# Side-chain substitutions in a minibinder against a peptidase M17 domain

The starting design is a 66-residue minibinder modelled against a bacterial peptidase M17 leucyl aminopeptidase N-terminal domain-containing protein. All structures and outcomes here are computed, and none has been tested by experiment.

Target: MLQLILTSLPYDRIPAQAVVSTFFKDVRPLQGTSALIDWRLNGRLSRLILDHRISGEYLETLMVPLNGRLRAKELLLFGLGSLSEWNEKRLGSLLESIISKSSGMRYRQIVFSFEDLAKDFMEWRNYLRELVVHLYPLAEERDISFVCRENDKWIAETRRRNMDLGVDVQIDYDF

Starting design: MTPEEIKERVLEVVPNAVPLDEEVDEDANEIEVDFAILDDDGNEVFRLTAQADIEDDDDHIMRIEN

Predicted starting complex, target first:
């Protein structure tokens, strides 16, 4: 059974072994969850970009220690490539990479949010189905919990509707 | 940081990492330490490279390869 926790808690206050964030190689300043994280890190991600240590190339994958600056222990950071090339197929490949890296790192709880990535390209229910399809095989093989930070509107919609997600999933809510 | 400090910090987070090669470039003020990441059977599933400056307040970063 896949266990999914939906929360609207601030991204920097959710405890986990890893928090996932993303950035495009051609969008500055950083936006969304990576902007919040960068602010908590006193601009560390922006300095790494300026120093050409990280770039945002598609599926570039970094782990950045958070050292108590967030409730999560590590940042798992993914490049998205060019904004103009972003699409649903690339989102699927990103989810697969997040899952394979999390499994390889033996994480038991990870936090991610795809609202900023998906809302221009797919409806919330289709995003949630896509997420569950990619997560379900890992939940059958590993003892791992997935925490999805989303805004209140989408969480409330999910609670109101009995959606057919195509797999056996338990959704818990943490406000 | 030193290569030994990097190894200690990475193993705290990724206990299934195995250190491989290391490189210290004093002219560039950079340290790199490579690791293999192993599954439960001891097979390598991917590689990561930890990078840090020799003289810097910031901690390392880790780059993951498929």

The binder's fourth strand pairs with a target strand, M62 and I64 making backbone hydrogen bonds to target M63 and T61. Binder F46 rests on a target helix at K101, G104 and M105, while acidic binder residues meet target R47, R53 and R106. Each variant is compared with the working design, the best so far. Substitutions always refer to the binder.

## 1. I37Q, D39L and N66W

Strand residue I37 grazes target G104, loop residue D39 hydrogen-bonds through its backbone to target R106, and terminal N66 brushes target K101. The variant ranks worse. The binder adopts another pose, with Q37 and L39 pairing with target M63 and T61 and W66 making no lasting contact. The second strand appears to displace the fourth, in a less favorable arrangement.

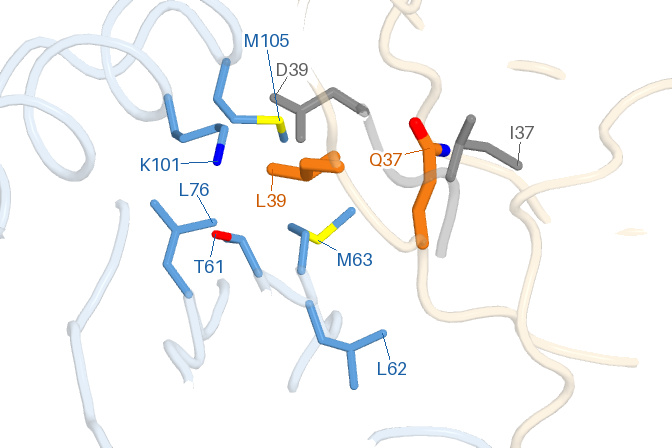
D39L and I37Q near target T61, M63, K101 and M105, with the old binder overlaid on the new pose, old side chains gray, new ones orange and target residues blue. In every panel, a dashed line is a polar contact in that particular model; the discussion ignores those that don't recur across predictions.

## 2. E30K

E30, on the second strand, forms a salt bridge with target R53. Reversing its charge leaves computed binding about the same, and the starting design stays. K30 makes no stable contact, so this bridge seems dispensable.

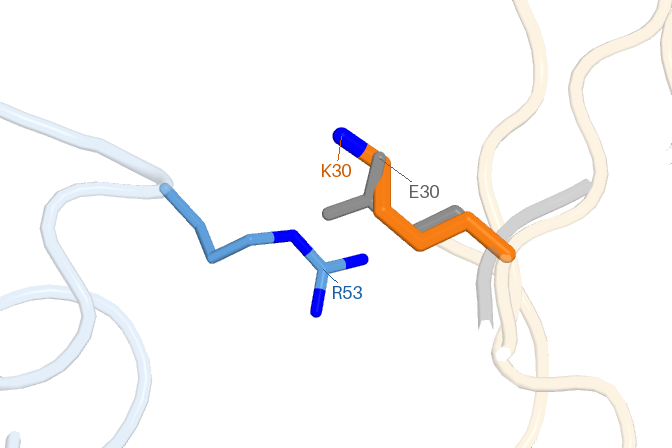
E30K beside target R53.

## 3. I61R, R63M and N66Q

On the fourth strand, I61 lies against target L48 and V64, while R63 bridges to target E60, hydrogen-bonds to the R53 backbone and rests on L62. N66 skims target K101. Computed binding goes down sharply. The pose shifts, none of the new residues engages the target, and binder D53 and D58 lose their salt bridges. Putting a charge in a hydrophobic patch while removing the R63 network is a plausible cause.

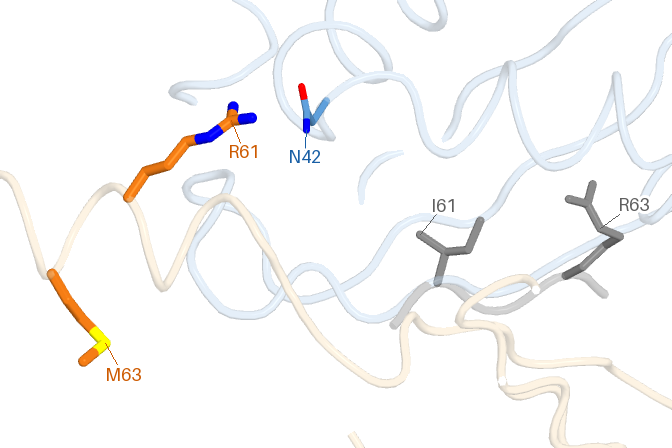
R63M and I61R with target N42, the old binder overlaid on the new pose.

## 4. E12D, L38I and R63E

Helix residue E12 has no regular target partner, the L38 backbone bonds to target R106, and R63 pairs with target E60. The variant ranks far worse. D12 and I38 make no sustained contact, E63 only grazes the target, and binder D58 loses target R47. An acid at 63 probably repels E60, though its effect is not isolated.

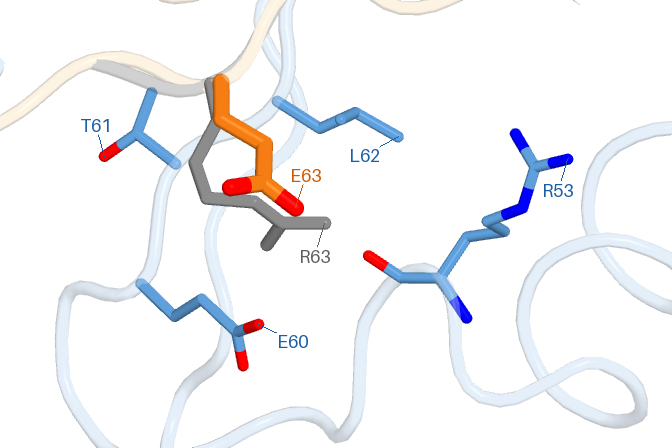
R63E among target R53, E60, T61 and L62.

## 5. V14A, D58N and I61V

Loop residue V14 touches target M105, D58 meets target R44 and R47, and I61 covers target L48 and V64. These substitutions are expected to hurt. A14 and V61 retain their partners, and V61 adds target L62, but neutral N58 loses the R47 salt bridge and binder I64 leaves target M105. The lost charge and smaller side chains may both contribute.

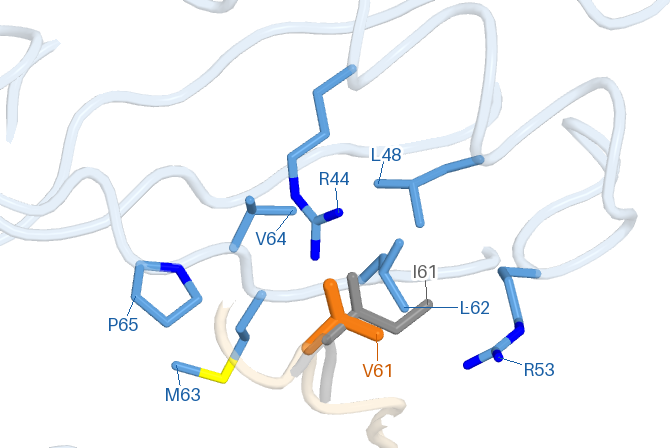
I61V near target L48, L62 and V64.

## 6. V33I, F46L and I61Y

Strand residue V33 makes no consistent target contact, F46 lies on target K101, G104 and M105, and I61 meets target L48 and V64. Computed binding goes up, and all three substitutions enter the working design. I33 remains unengaged and L46 keeps the helix contacts. Y61 spans target L48, R53 and L62 and hydrogen-bonds to R53, while binder D53 loses its bridge to that arginine. The ring's broader reach may explain the gain, although it is not tested alone.

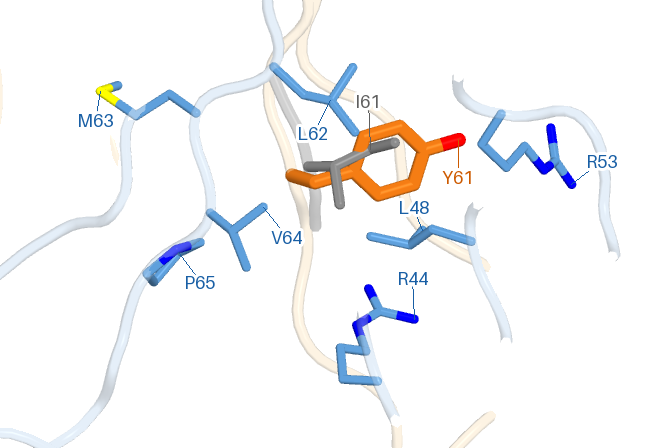
I61Y near target L48, R53, L62 and V64.

## 7. V13R, L46K and Y61F

Helix residue V13 touches target E74, L46 sits on the target helix, and Y61 bonds to target R53. The variant ranks much worse. R13 gains a salt bridge to E74 and F61 keeps the ring contacts without the hydrogen bond, but K46 only brushes target S100. Binder N16 and D40 also lose contacts with target R106. Lysine probably suits the surface beside positively charged K101 poorly.

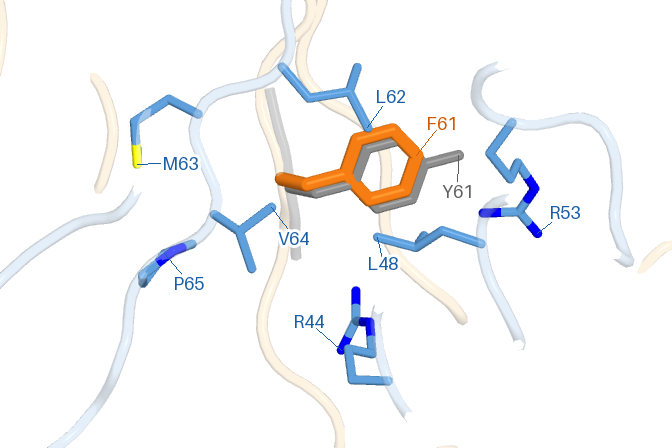
Y61F near target L48, R53 and L62.

## 8. L48F, D59Y and R63N

Binder L48, on the third strand, touches target M105, loop residue D59 hydrogen-bonds to target R44 and N67, and R63 bridges to target E60. Computed binding goes down. F48 disengages, Y59 touches only target P65, and N63 keeps only target L62. A new bond from binder Q51 to target R53 apparently cannot offset the lost polar contacts, which include the bridge from binder D58 to target R47.

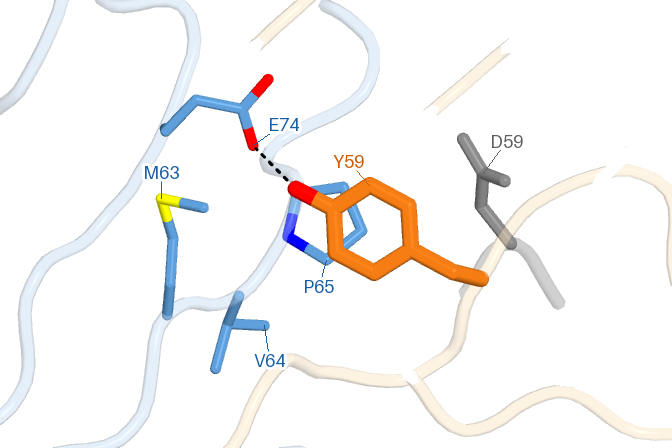
D59Y near target V64, P65 and E74, the old binder overlaid on the new pose.

## 9. L46V, D58L and E65I

L46 covers the target helix, D58 pairs with target R47, and strand residue E65 lightly touches target K101. The combination is expected to hurt greatly. No reliable pose emerges, so the new contacts cannot be read. A shorter side chain at 46 and the loss of charge at 58 are possible causes.

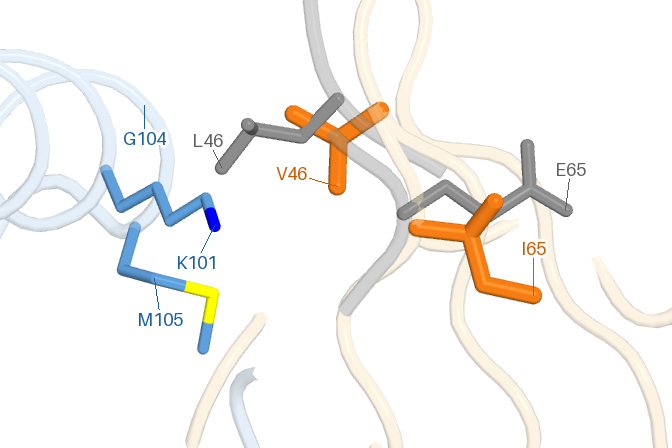
L46V and E65I with target K101, G104 and M105.

## 10. E65D

E65 is only in marginal contact with target K101. Shortening it to aspartate ranks worse. D65 has no persistent partner, and so small a contact change does not explain the result well.

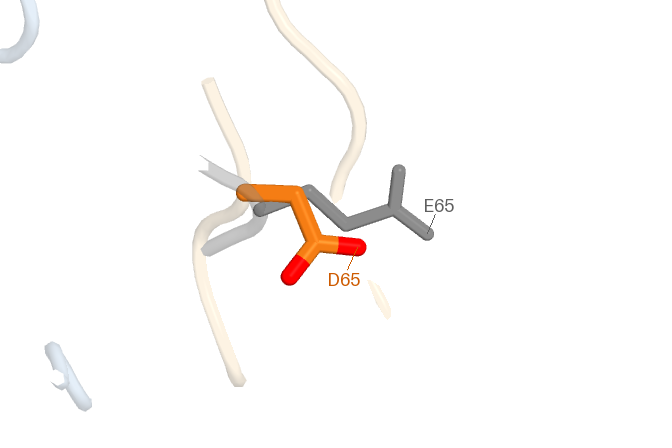
E65D, with no target residue close enough to be drawn.

## 11. H60Y

H60, in the loop before the fourth strand, rests against target P65. Tyrosine here is expected to help and joins the working design. Y60 keeps P65 and also reaches target M63, suggesting that the larger ring covers more nonpolar surface. Binder Y61 loses its hydrogen bond to target R53, so that bond appears inessential.

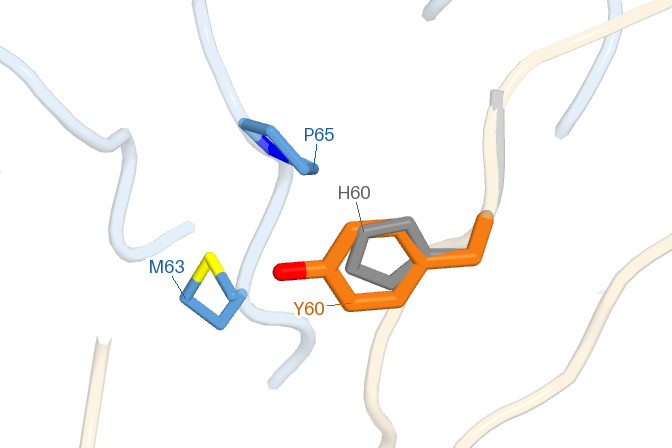
H60Y beside target M63 and P65.

## 12. I64L

I64 pairs through its backbone with target T61 and touches T61 and K101. With leucine, computed binding goes down. L64 keeps these contacts and adds target M105, but binder L46 leaves target K101, binder L48 leaves M105, and binder D58 no longer rests on target R44. The altered branching may unsettle neighboring side chains.

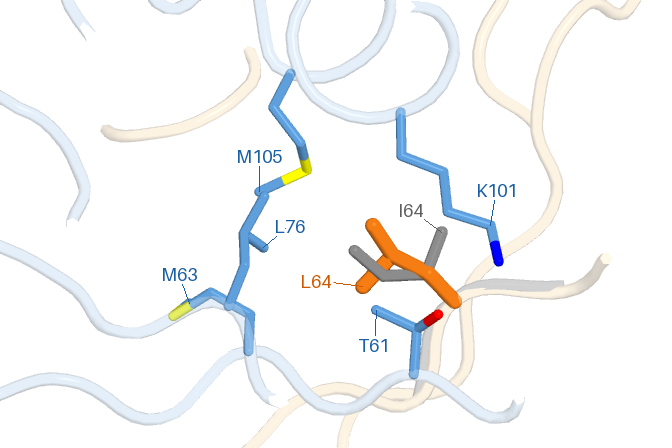
I64L near target T61, K101 and M105.

## 13. N16Q, M62L and I64L

Loop residue N16 touches target R106, while M62 and I64 pair with target M63 and T61. The variant ranks better and becomes the working design. Q16 adds a hydrogen bond to the target G104 backbone, L62 preserves the pairing, and L64 reaches target M105. Binder I37 settles on G104 and binder N66 switches its hydrogen bond from target K101 to S100, while binder D40 loses its bridge to R106. Since I64L alone ranks worse, the gain presumably depends on one or both accompanying substitutions.

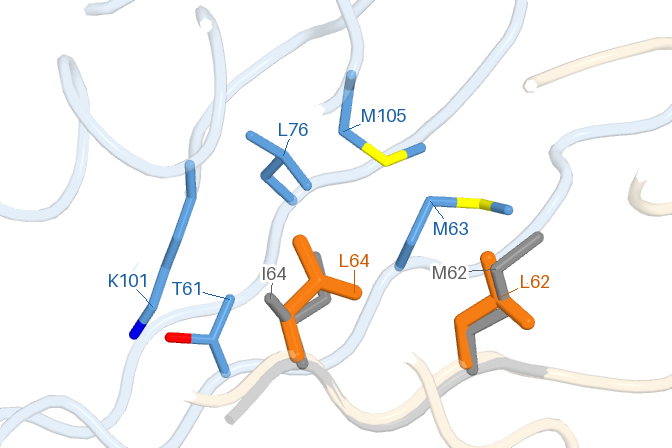
I64L and M62L near target T61, M63, K101 and M105.

## 14. L46V, D53G and R63A

L46 touches target K101 and G104, binder D53 grazes target R53, and R63 holds target E60, R53 and L62. Computed binding goes down steeply. V46 and A63 retain only glancing contacts, G53 has none, and binder I37, L48 and N66 lose contacts with the target helix. Shortened side chains probably loosen the fit on both helix and strand.

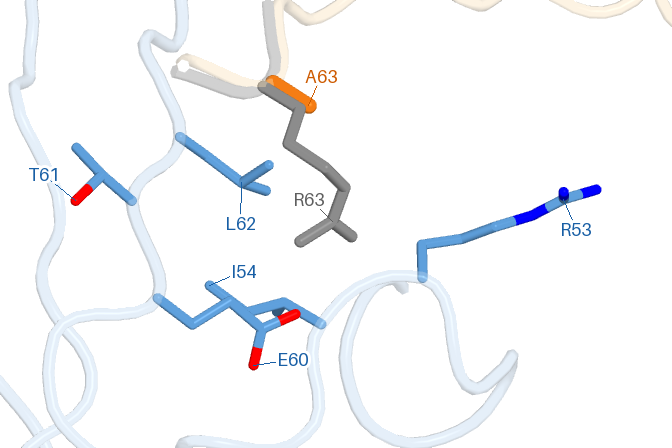
R63A near target R53, E60, T61 and L62.

## 15. L46K, Y61W and L62Q

L46 lies on target K101 and G104, Y61 spans target L48, R53 and L62, and binder L62 pairs with target M63. The variant ranks far worse. W61 and Q62 keep their partners, and K46 bonds to the G104 backbone but leaves K101. Binder Q16, I37 and L48 lose helix contacts, and binder D53 approaches the like-charged target D51. Lysine at 46 is again a suspect, though the other substitutions may share the cost.

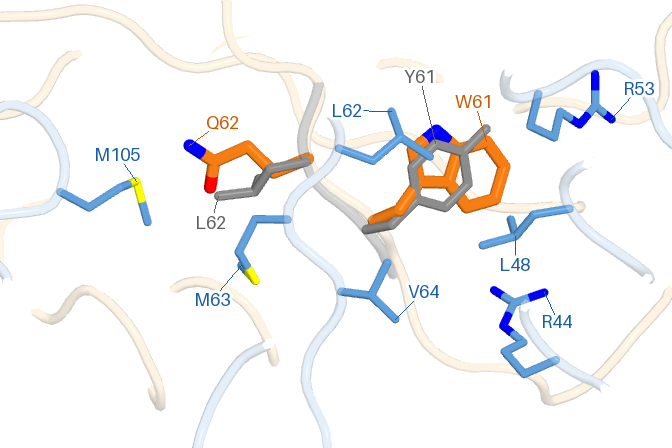
Y61W and L62Q near target L48, R53, L62 and M63.

## 16. L62I

Binder L62 contacts target M63 through both backbone and side chain. Isoleucine ranks about the same and is not carried forward. I62 keeps both interactions, binder L64 gains target M63, and binder R9 loses its bond to target N67. Either branched hydrophobic residue seems to fit.

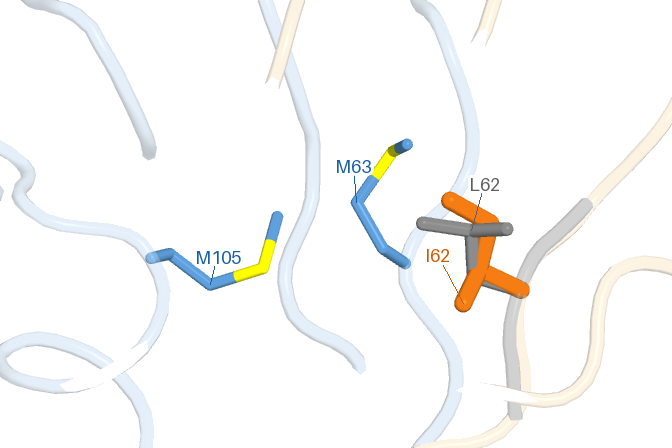
L62I beside target M63 and M105.

## What the predictions favor

The best design overall is variant 13, carrying N16Q, V33I, F46L, H60Y, I61Y, M62L and I64L. It ranks far better than the start, and its interface is predicted with confidence.

Final design: MTPEEIKERVLEVVPQAVPLDEEVDEDANEIEIDFAILDDDGNEVLRLTAQADIEDDDDYYLRLEN

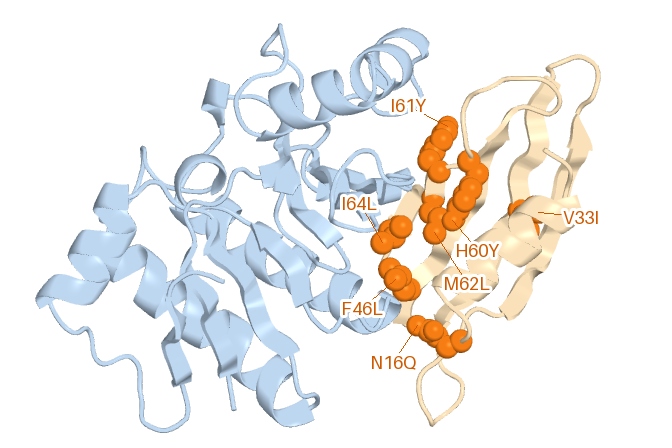
The whole final complex, with the target pale blue, the binder pale orange and side chains that differ from the start as orange spheres.

The predictions favor a binder strand paired with target T61 and M63, with hydrophobic side chains at binder positions 62 and 64. Leucine at 64 is favored only alongside N16Q and M62L. Tyrosine at 60, covering target M63 and P65, is the only gain traced to a single substitution. Tyrosine at 61 suits the patch of target L48, R53 and L62, and leucines at 46 and 48 suit the target helix from K101 to M105.

Around this core, the predictions favor arginine at binder position 63 facing target E60, aspartate at 58 facing target R44 and R47, and glutamate over aspartate at 65. Every variant that replaces R63 or D58, or puts lysine or valine at 46, ranks worse, so these changes are best avoided, although each is tested only in combination. The bridge from binder E30 to target R53, by contrast, adds little to predicted binding.